Scientist: The site on our target, a polymer-forming cytoskeletal protein from Methanosarcinales, mixes isoleucine-rich strands with charged side chains. How does an antibody cover the greasy parts while accommodating charges that prefer water?

The target sequence is: METEYIKKHPASDTFIIKRRSFFDKDVILTGNVIVGAGSDFWGDLIVEGDIELGKGSIVKGSITAKNAIIGPNCNIGGNVKVTGNLVLLDGSDITGLAKAEGNMTIRPHVVARATECAGDIEIMGKTDIKSIRSGRKVIARRS

The starting antibody Fv is: VH: DVQLKQSGPGLVQPSQSLSITCTVSGFTYTNYNDHWVRQSPGKGLEWLGVILSKGDTNYNAAFISRLTISKDNSKSQVFFKMNSLQANDTGIYYCGRRVFPPYFGYWGQGTSVTVSS VL: DIQMTQTTSSLSASLGDRVTISCRASQDSEFPVNWYQQKPDGTVKLLIYYDSVLASGVPSRFSGSGSGTDYSLTISNLEQEDIATYFCQQSDLDSLTFGGGTKLEIK

Folding the sequences together gives this model.
């Protein structure tokens, strides 16, 4: 699917969403997705492949993907659920549950109601997470 | 730990071909791109080309006529072949793996190549 | 095509100094800027990705900043091991673009 705001990269199965884009409905993409910085999603973001959410982006709904990187200072109103690995970059804020079937990396100043994964959770620096559940290890580091 | 190990000859005669093998270990991601980059004496880094995890390639236009990148996923190896080397092709050649997200995260140790008569 | 420019090709500083290395992109893009360290022996490693995020194992004295077209790498409390050439980089999924590099020397 291509629009003025969404372009498919010619040499890969990757959709690129322009920075500062706005979507008032659910976004459903059947490949990998790179979201430009400062983009605003009022619905859910449903990605069949991997997603990189650009810094300072807002998703009022939930995110589902295979693997995910949530960029610095992003704000997610719902849940983030991935079937692989999840990386939460500095200062991102997840109101709901962050869940990964693989491993999770949590960078400094991340805020979340709950984090849960089947693998290891690595937490770097200070975070504000109400509930942490790992199927293996929780590793805390000073960043 | 992810490691990229390069093997190949360091000394090449003019007009001969250069072949370098990059072997990747410790890697668990399925969506990645393998790039080749060189550094000529007194110059910065120059991108040469890429092969995607599915096998598609894209080459720097200046090298497309003499460069072939290929791979063997069963052996976790990426192959670089450049034909018709000349003295100005002297430099250090690197393989690198860009993983999700789109950044160049892992580098081979480099292969120093000298083209001399 | 995006070009990355590092106008300073060489920089000398004393141990303990704070050093800032600049990088300018020819235009805005959707892709973040990364920083790499190349040691004198040719070894290259990722220092900073996504404009400002430290790569695993990189000392906290390294930091990255910037947005739009202007980016910088800062090294605080310079150490002997920081003798290296530093490159900024931006990628368009199927290609890479590097700055010209800034060689850092200890005086």
């Amino acid at each position: 699917m291509e629009t003025e705001y969404i372009k498919k990269h010619p040499a890969s199965d990757t959709f690129i969403i322009k920075r500062r884009s706005f979507f008032d409905k659910d976004v459903i993409l059947t490949g990998n997705v790179i979201v430009g910085a400062g983009s605003d999603f009022w619905g859910d973001l449903i990605v069949e492949g991997d997603i990189e959410l650009g810094k300072g982006s807002i998703v009022k709904g939930s995110i589902t993907a295979k693997n995910a990187i949530i960029g610095p200072n992003c704000n997610i109103g719902g849940n983030v659920k991935v079937t692989g690995n999840l990386v939460l970059l500095d200062g991102s804020d997840i109101t709901g549950l962050a869940k990964a079937e693989g491993n999770m990396t949590i960078r400094p100043h991340v805020v979340a109601r709950a984090t849960e994964c089947a693998g290891d959770i690595e937490i770097m620096g200070k975070t504000d997470i109400k509930s942490i559940r790992s199927g293996r290890k929780v590793i805390a580091r000073r960043s | 730990d992810v490691q990229l190990k390069q093997s190949g000859p360091g000394l090449v005669q003019p007009s001969q071909s250069l072949s370098i093998t990059c072997t990747v270990s410790g890697f668990t991601y399925t969506n990645y791109n393998d790039h080749w980059v060189r550094q000529s004496p007194g110059k910065g880094l120059e991108w040469l080309g890429v092969i995607l995890s599915k096998g598609d390639t894209n080459y720097n236009a200046a090298f497309i006529s003499r460069l072939t990148i290929s791979k063997d996923n069963s052996k976790s190896q990426v192959f670089f072949k450049m034909n018709s080397l000349q003295a100005n092709d002297t430099g250090i050649y690197y393989c690198g793996r860009r993983v999700f997200p789109p950044y160049f995260g892992y580098w081979g140790q480099g292969t120093s190549v000298t083209v001399s008569s | 095509d995006i070009q990355m420019t590092q106008t300073t090709s060489s920089l000398s500083a004393s141990l303990g100094d704070r050093v800032t290395i600049s990088c300018r992109a020819s235009q805005d893009s959707e892709f973040p800027v990364n920083w790499y360290q190349q040691k004198p022996d040719g070894t290259v490693k990722l220092l900073i990705y996504y404009d400002s995020v430290l790569a695993s194992g990189v000392p906290s004295r390294f930091s990255g900043s910037g947005s739009g077209t202007d980016y910088s790498l800062t090294i605080s409390n310079l150490e002997q091991e920081d003798i290296a050439t530093y490159f900024c980089q931006q990628s368009d999924l199927d290609s890479l673009t590097f700055g010209g590099g800034t060689k850092l020397e200890i005086k």

Colleague: We can follow that one substitution at a time. All the structures and binding outcomes here come from computation, not measurement. H: and L: mark the antibody's heavy and light chains, and target residues have no prefix. Numbering runs sequentially along each chain.

Scientist: The first candidate is H:P102Q, in CDR-H3. What happens?

Colleague: Predicted binding is essentially unchanged. Glutamine rests against the target's E52, as proline does, while neighbouring H:P101 loses its contact with I69. The longer, polar side chain finds no new partner, and the starting design remains the best design so far.

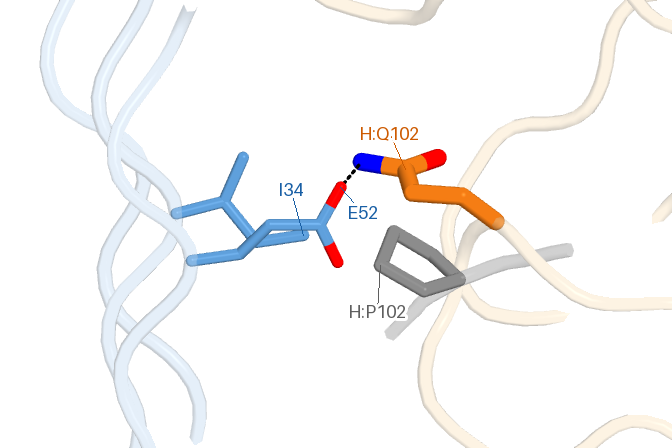
H:P102Q is shown with the old side chain in gray, the new one in orange, and target residues I34 and E52 in blue. Each close-up shows one of several predicted models, with close polar atoms joined by dashes; only those that persist from model to model count as bonds in the text.

Scientist: What about H:K54R, in CDR-H2?

Colleague: There is neither a predicted gain nor a loss. Lysine only grazes D13, and arginine keeps the positive charge but makes no lasting contact with the target. The position seems to contribute little in this design, so lysine stays.

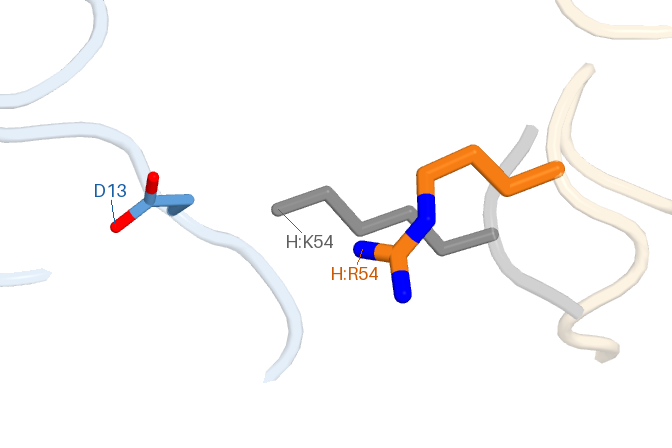
H:K54R is shown with target residue D13.

Scientist: And L:F31V, in CDR-L1?

Colleague: That gives a predicted loss. Phenylalanine lies against I16 and I34, two hydrophobic strand residues, whereas valine hardly reaches I34. The hydrogen bond from the L:S29 backbone to R19 also disappears. Valine is nonpolar too, but probably too short to cover this patch, so phenylalanine is kept.

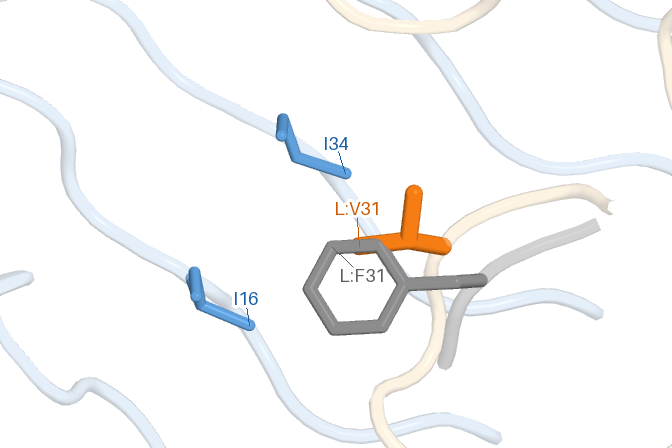
L:F31V is shown with target residues I16 and I34.

Scientist: How does L:Y50D, in CDR-L2, fare?

Colleague: The predicted loss is large, and the candidate is dropped. Tyrosine sits against E52, P72 and L89, and hydrogen-bonds to E52 and the backbone of L53. The aspartate variant cannot be placed reliably on the target, so its contacts are unknown. Removing a broad ring and bringing a negative charge near E52 could both be costly.

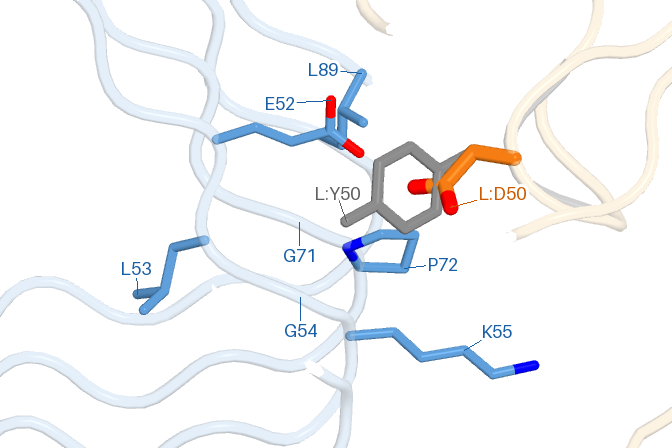
The L:Y50D variant is laid onto the earlier design's pose, with target residues including E52, L53, P72 and L89.

Scientist: What does L:V53P do in the same loop?

Colleague: It brings a predicted loss. Valine contacts L89 and R107, while proline meets P72 and D90 instead, and H:F100 loses contact with D50. Trading a leucine neighbour for an aspartate may suit a nonpolar side chain poorly, and proline also restricts the backbone. Valine stays.

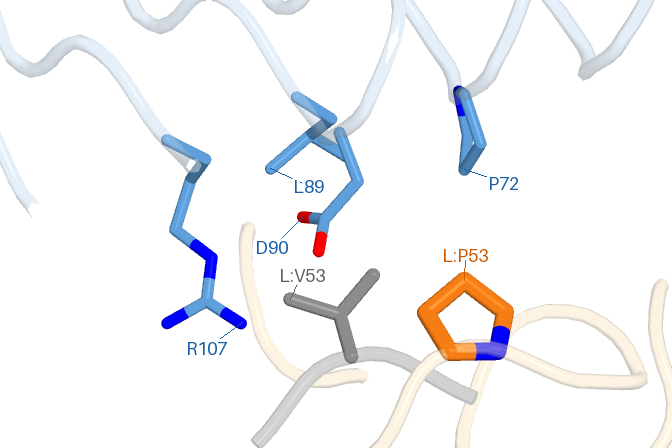
L:V53P is shown with target residues P72, L89, D90 and R107.

Scientist: And L:D51Y, also in CDR-L2?

Colleague: This candidate shows a predicted loss. Aspartate forms a salt bridge with K55, but uncharged tyrosine finds no stable partner. Next door, L:Y50 gives up its hydrogen bond to E52 and gains one to the K55 backbone, while H:Y29 picks up N85. These additions apparently fail to make up the difference, so we still have the starting design.

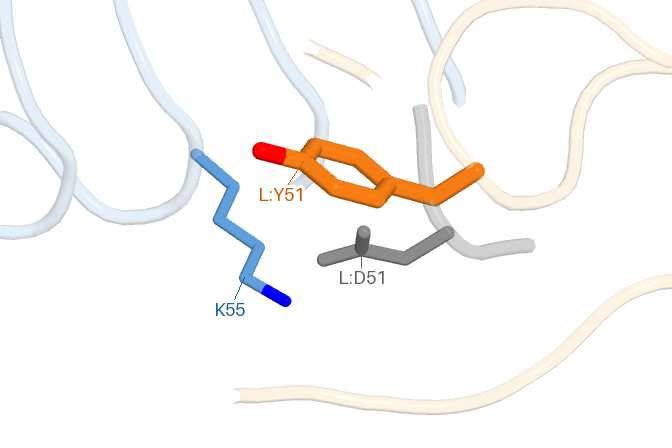
L:D51Y is shown with target residue K55.

Scientist: What comes of L:Y50F?

Colleague: A large predicted gain, which makes this the best design so far. Removing the hydroxyl sacrifices the hydrogen bonds to E52 and L53. Yet the ring keeps its packing against E52, P72 and L89 and now also reaches G54, I69 and G71.

A buried hydroxyl must repay the cost of leaving water, and its hydrogen bonds constrain where the ring sits. My inference is that phenylalanine settles more fully into the site. Alongside the aspartate result, this points to the ring as the useful part of tyrosine. L:Y50F is carried forward.

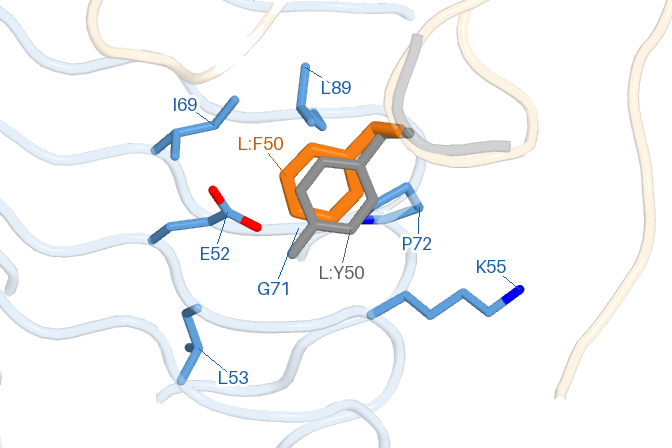
L:Y50F is shown with target residues including E52, I69, G71, P72 and L89.

Scientist: With that in place, what about L:D51P?

Colleague: It causes a large predicted loss. The salt bridge to K55 goes, and proline holds no contact of its own. Both L:F50 and H:P102 come away from E52, and L:E30 leaves G36. New contacts appear, including a salt bridge from H:R98 to E52, but seem not to compensate. Proline may distort the loop as well as remove the charge, and aspartate is retained.

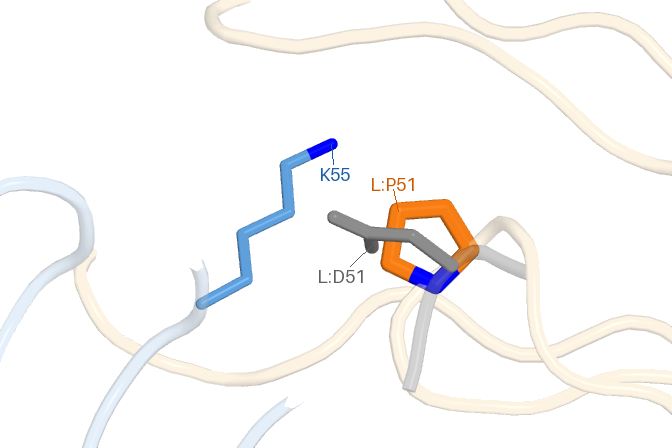
L:D51P is shown with target residue K55.

Scientist: How about L:P32K, in CDR-L1?

Colleague: Predicted binding stays about level. Proline packs against E52, while lysine only brushes I34, V35 and E52, forming no salt bridge despite the opposite charge nearby. Elsewhere, L:E30 gains a salt bridge to R19, but the one between L:D51 and K55 is lost, as are the contacts of H:N31 with D50 and L:L93 with H9. These changes may roughly cancel, and the substitution is not kept.

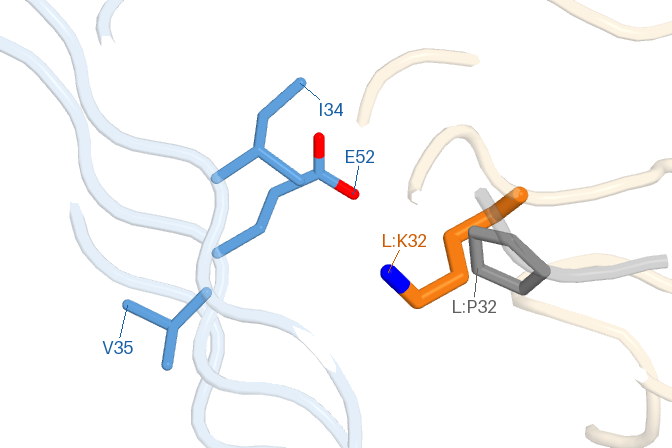
L:P32K is shown with target residues I34, V35 and E52.

Scientist: What happens with L:L93V, in CDR-L3?

Colleague: The result is a predicted gain. Leucine touches H9, T14 and I34, and valine keeps only H9 and T14. A compact side chain may fit more easily here, but the contacts alone do not explain the improvement. The best design so far now carries L:Y50F/L:L93V.

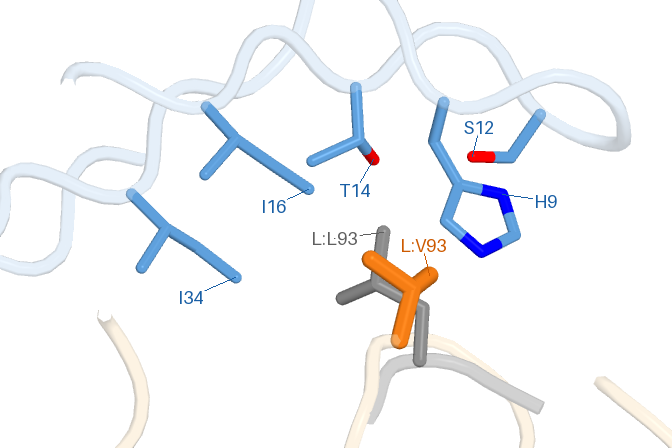
L:L93V is shown with target residues H9, S12, T14, I16 and I34.

Scientist: And L:V53L, back in CDR-L2?

Colleague: Here there is a large predicted loss. In the current design, valine rests on L89. Leucine keeps that contact and extends to P72 and D90, while L:F50 loses G54. The extra bulk may disturb the seating of that ring. Like proline earlier, leucine also brings nonpolar atoms against charged D90, which may be a shared liability. Valine remains.

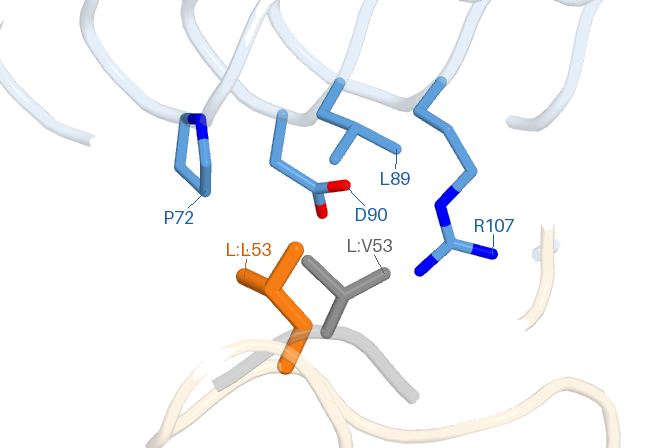
L:V53L is shown with target residues P72, L89, D90 and R107.

Scientist: What does L:D51Y do on this newer background?

Colleague: This time the predicted loss is large. Aspartate both packs against K55 and pairs with its charge, while tyrosine has no persistent contact. L:F50 also loses G71, H:P102 loses I69, and the L:L54 backbone loses its hydrogen bond to R107. H:K54 gains a salt bridge to D13 and H:F100 reaches E52, apparently without making up for this. Aspartate, which seems to help position the whole loop, stays.

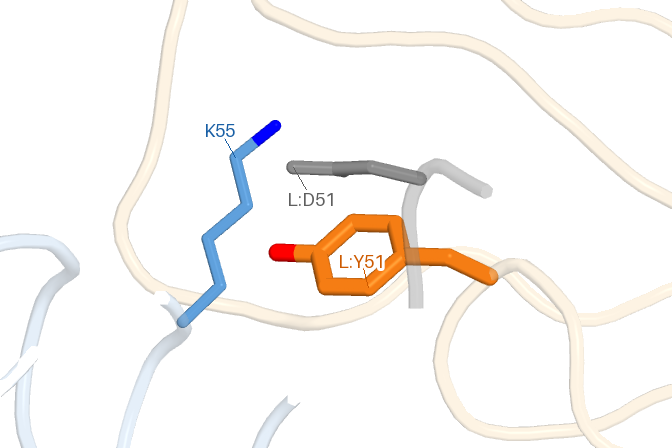
L:D51Y is shown beside target residue K55.

Scientist: What about H:Y29S, in CDR-H1?

Colleague: It makes no appreciable difference to predicted binding. Tyrosine only skims N85, serine makes no sustained contact, and H:P102 loses I69. This ring seems to bear little of the load in this design, and the substitution is left out.

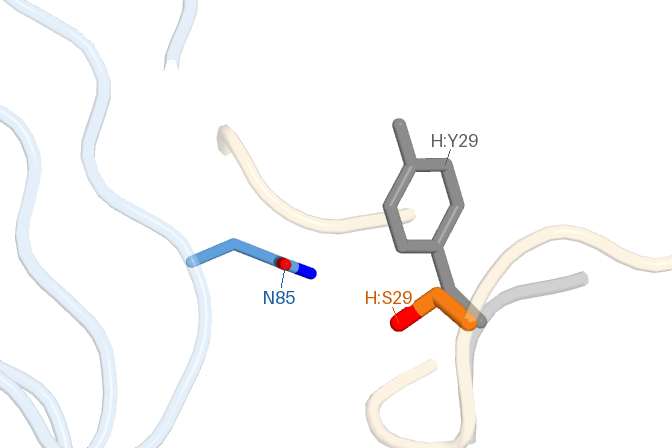
H:Y29S is shown with target residue N85.

Scientist: And H:P102G, in CDR-H3?

Colleague: That yields a predicted gain and becomes the best design so far. Proline lies against I69 in the preceding design, whereas glycine hydrogen-bonds to E52 through its backbone. H:N31 loses its hydrogen bond to D50. Glycine has the backbone NH that proline lacks, but so does glutamine, which makes no difference in the starting design. Glycine's small size and flexibility may therefore be what allows the bond, though the differing backgrounds limit that comparison.

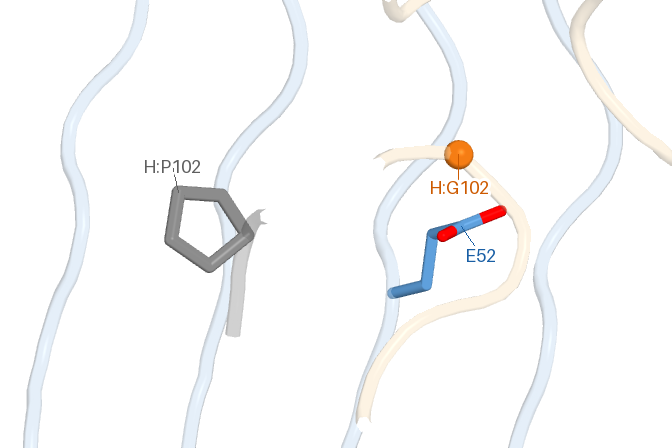
H:P102G is shown with target residue E52, with the old binder laid onto the new pose.

Scientist: Which design is best overall?

Colleague: The one carrying L:Y50F/L:L93V/H:P102G, with a large predicted gain over the start and a confidently modelled interface.

Its sequence is: VH: DVQLKQSGPGLVQPSQSLSITCTVSGFTYTNYNDHWVRQSPGKGLEWLGVILSKGDTNYNAAFISRLTISKDNSKSQVFFKMNSLQANDTGIYYCGRRVFPGYFGYWGQGTSVTVSS VL: DIQMTQTTSSLSASLGDRVTISCRASQDSEFPVNWYQQKPDGTVKLLIYFDSVLASGVPSRFSGSGSGTDYSLTISNLEQEDIATYFCQQSDVDSLTFGGGTKLEIK

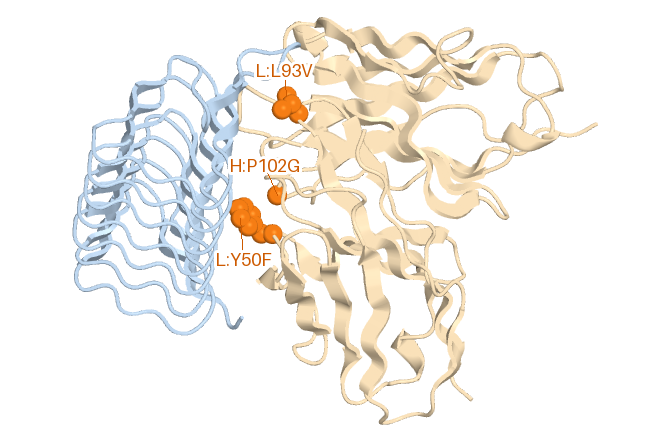
The whole final complex is shown with the target in pale blue, the binder in pale orange, and the side chains that differ from the start as orange spheres.

Scientist: So what does this target want from a binder?

Colleague: The predictions favor aromatic rings on its hydrophobic patches: L:F50 against I69, P72 and L89, and L:F31 across I16 and I34. H:F100 also covers I51 and N67 through I69, although no candidate tests it. Beside that packing, they favor polar partners for the target's charges, with the aspartate L:D51 pairing with K55 and the backbone of H:G102 meeting E52. Compact nonpolar side chains are preferred at L:V53 and L:V93.

They argue against a hydroxyl or negative charge in place of L:F50, a short side chain in place of L:F31, tyrosine or proline in place of L:D51, and leucine or proline in place of L:V53. Above all, they favor preserving the fit of CDR-L2, since new contacts that come at the expense of L:F50's packing accompany large predicted losses.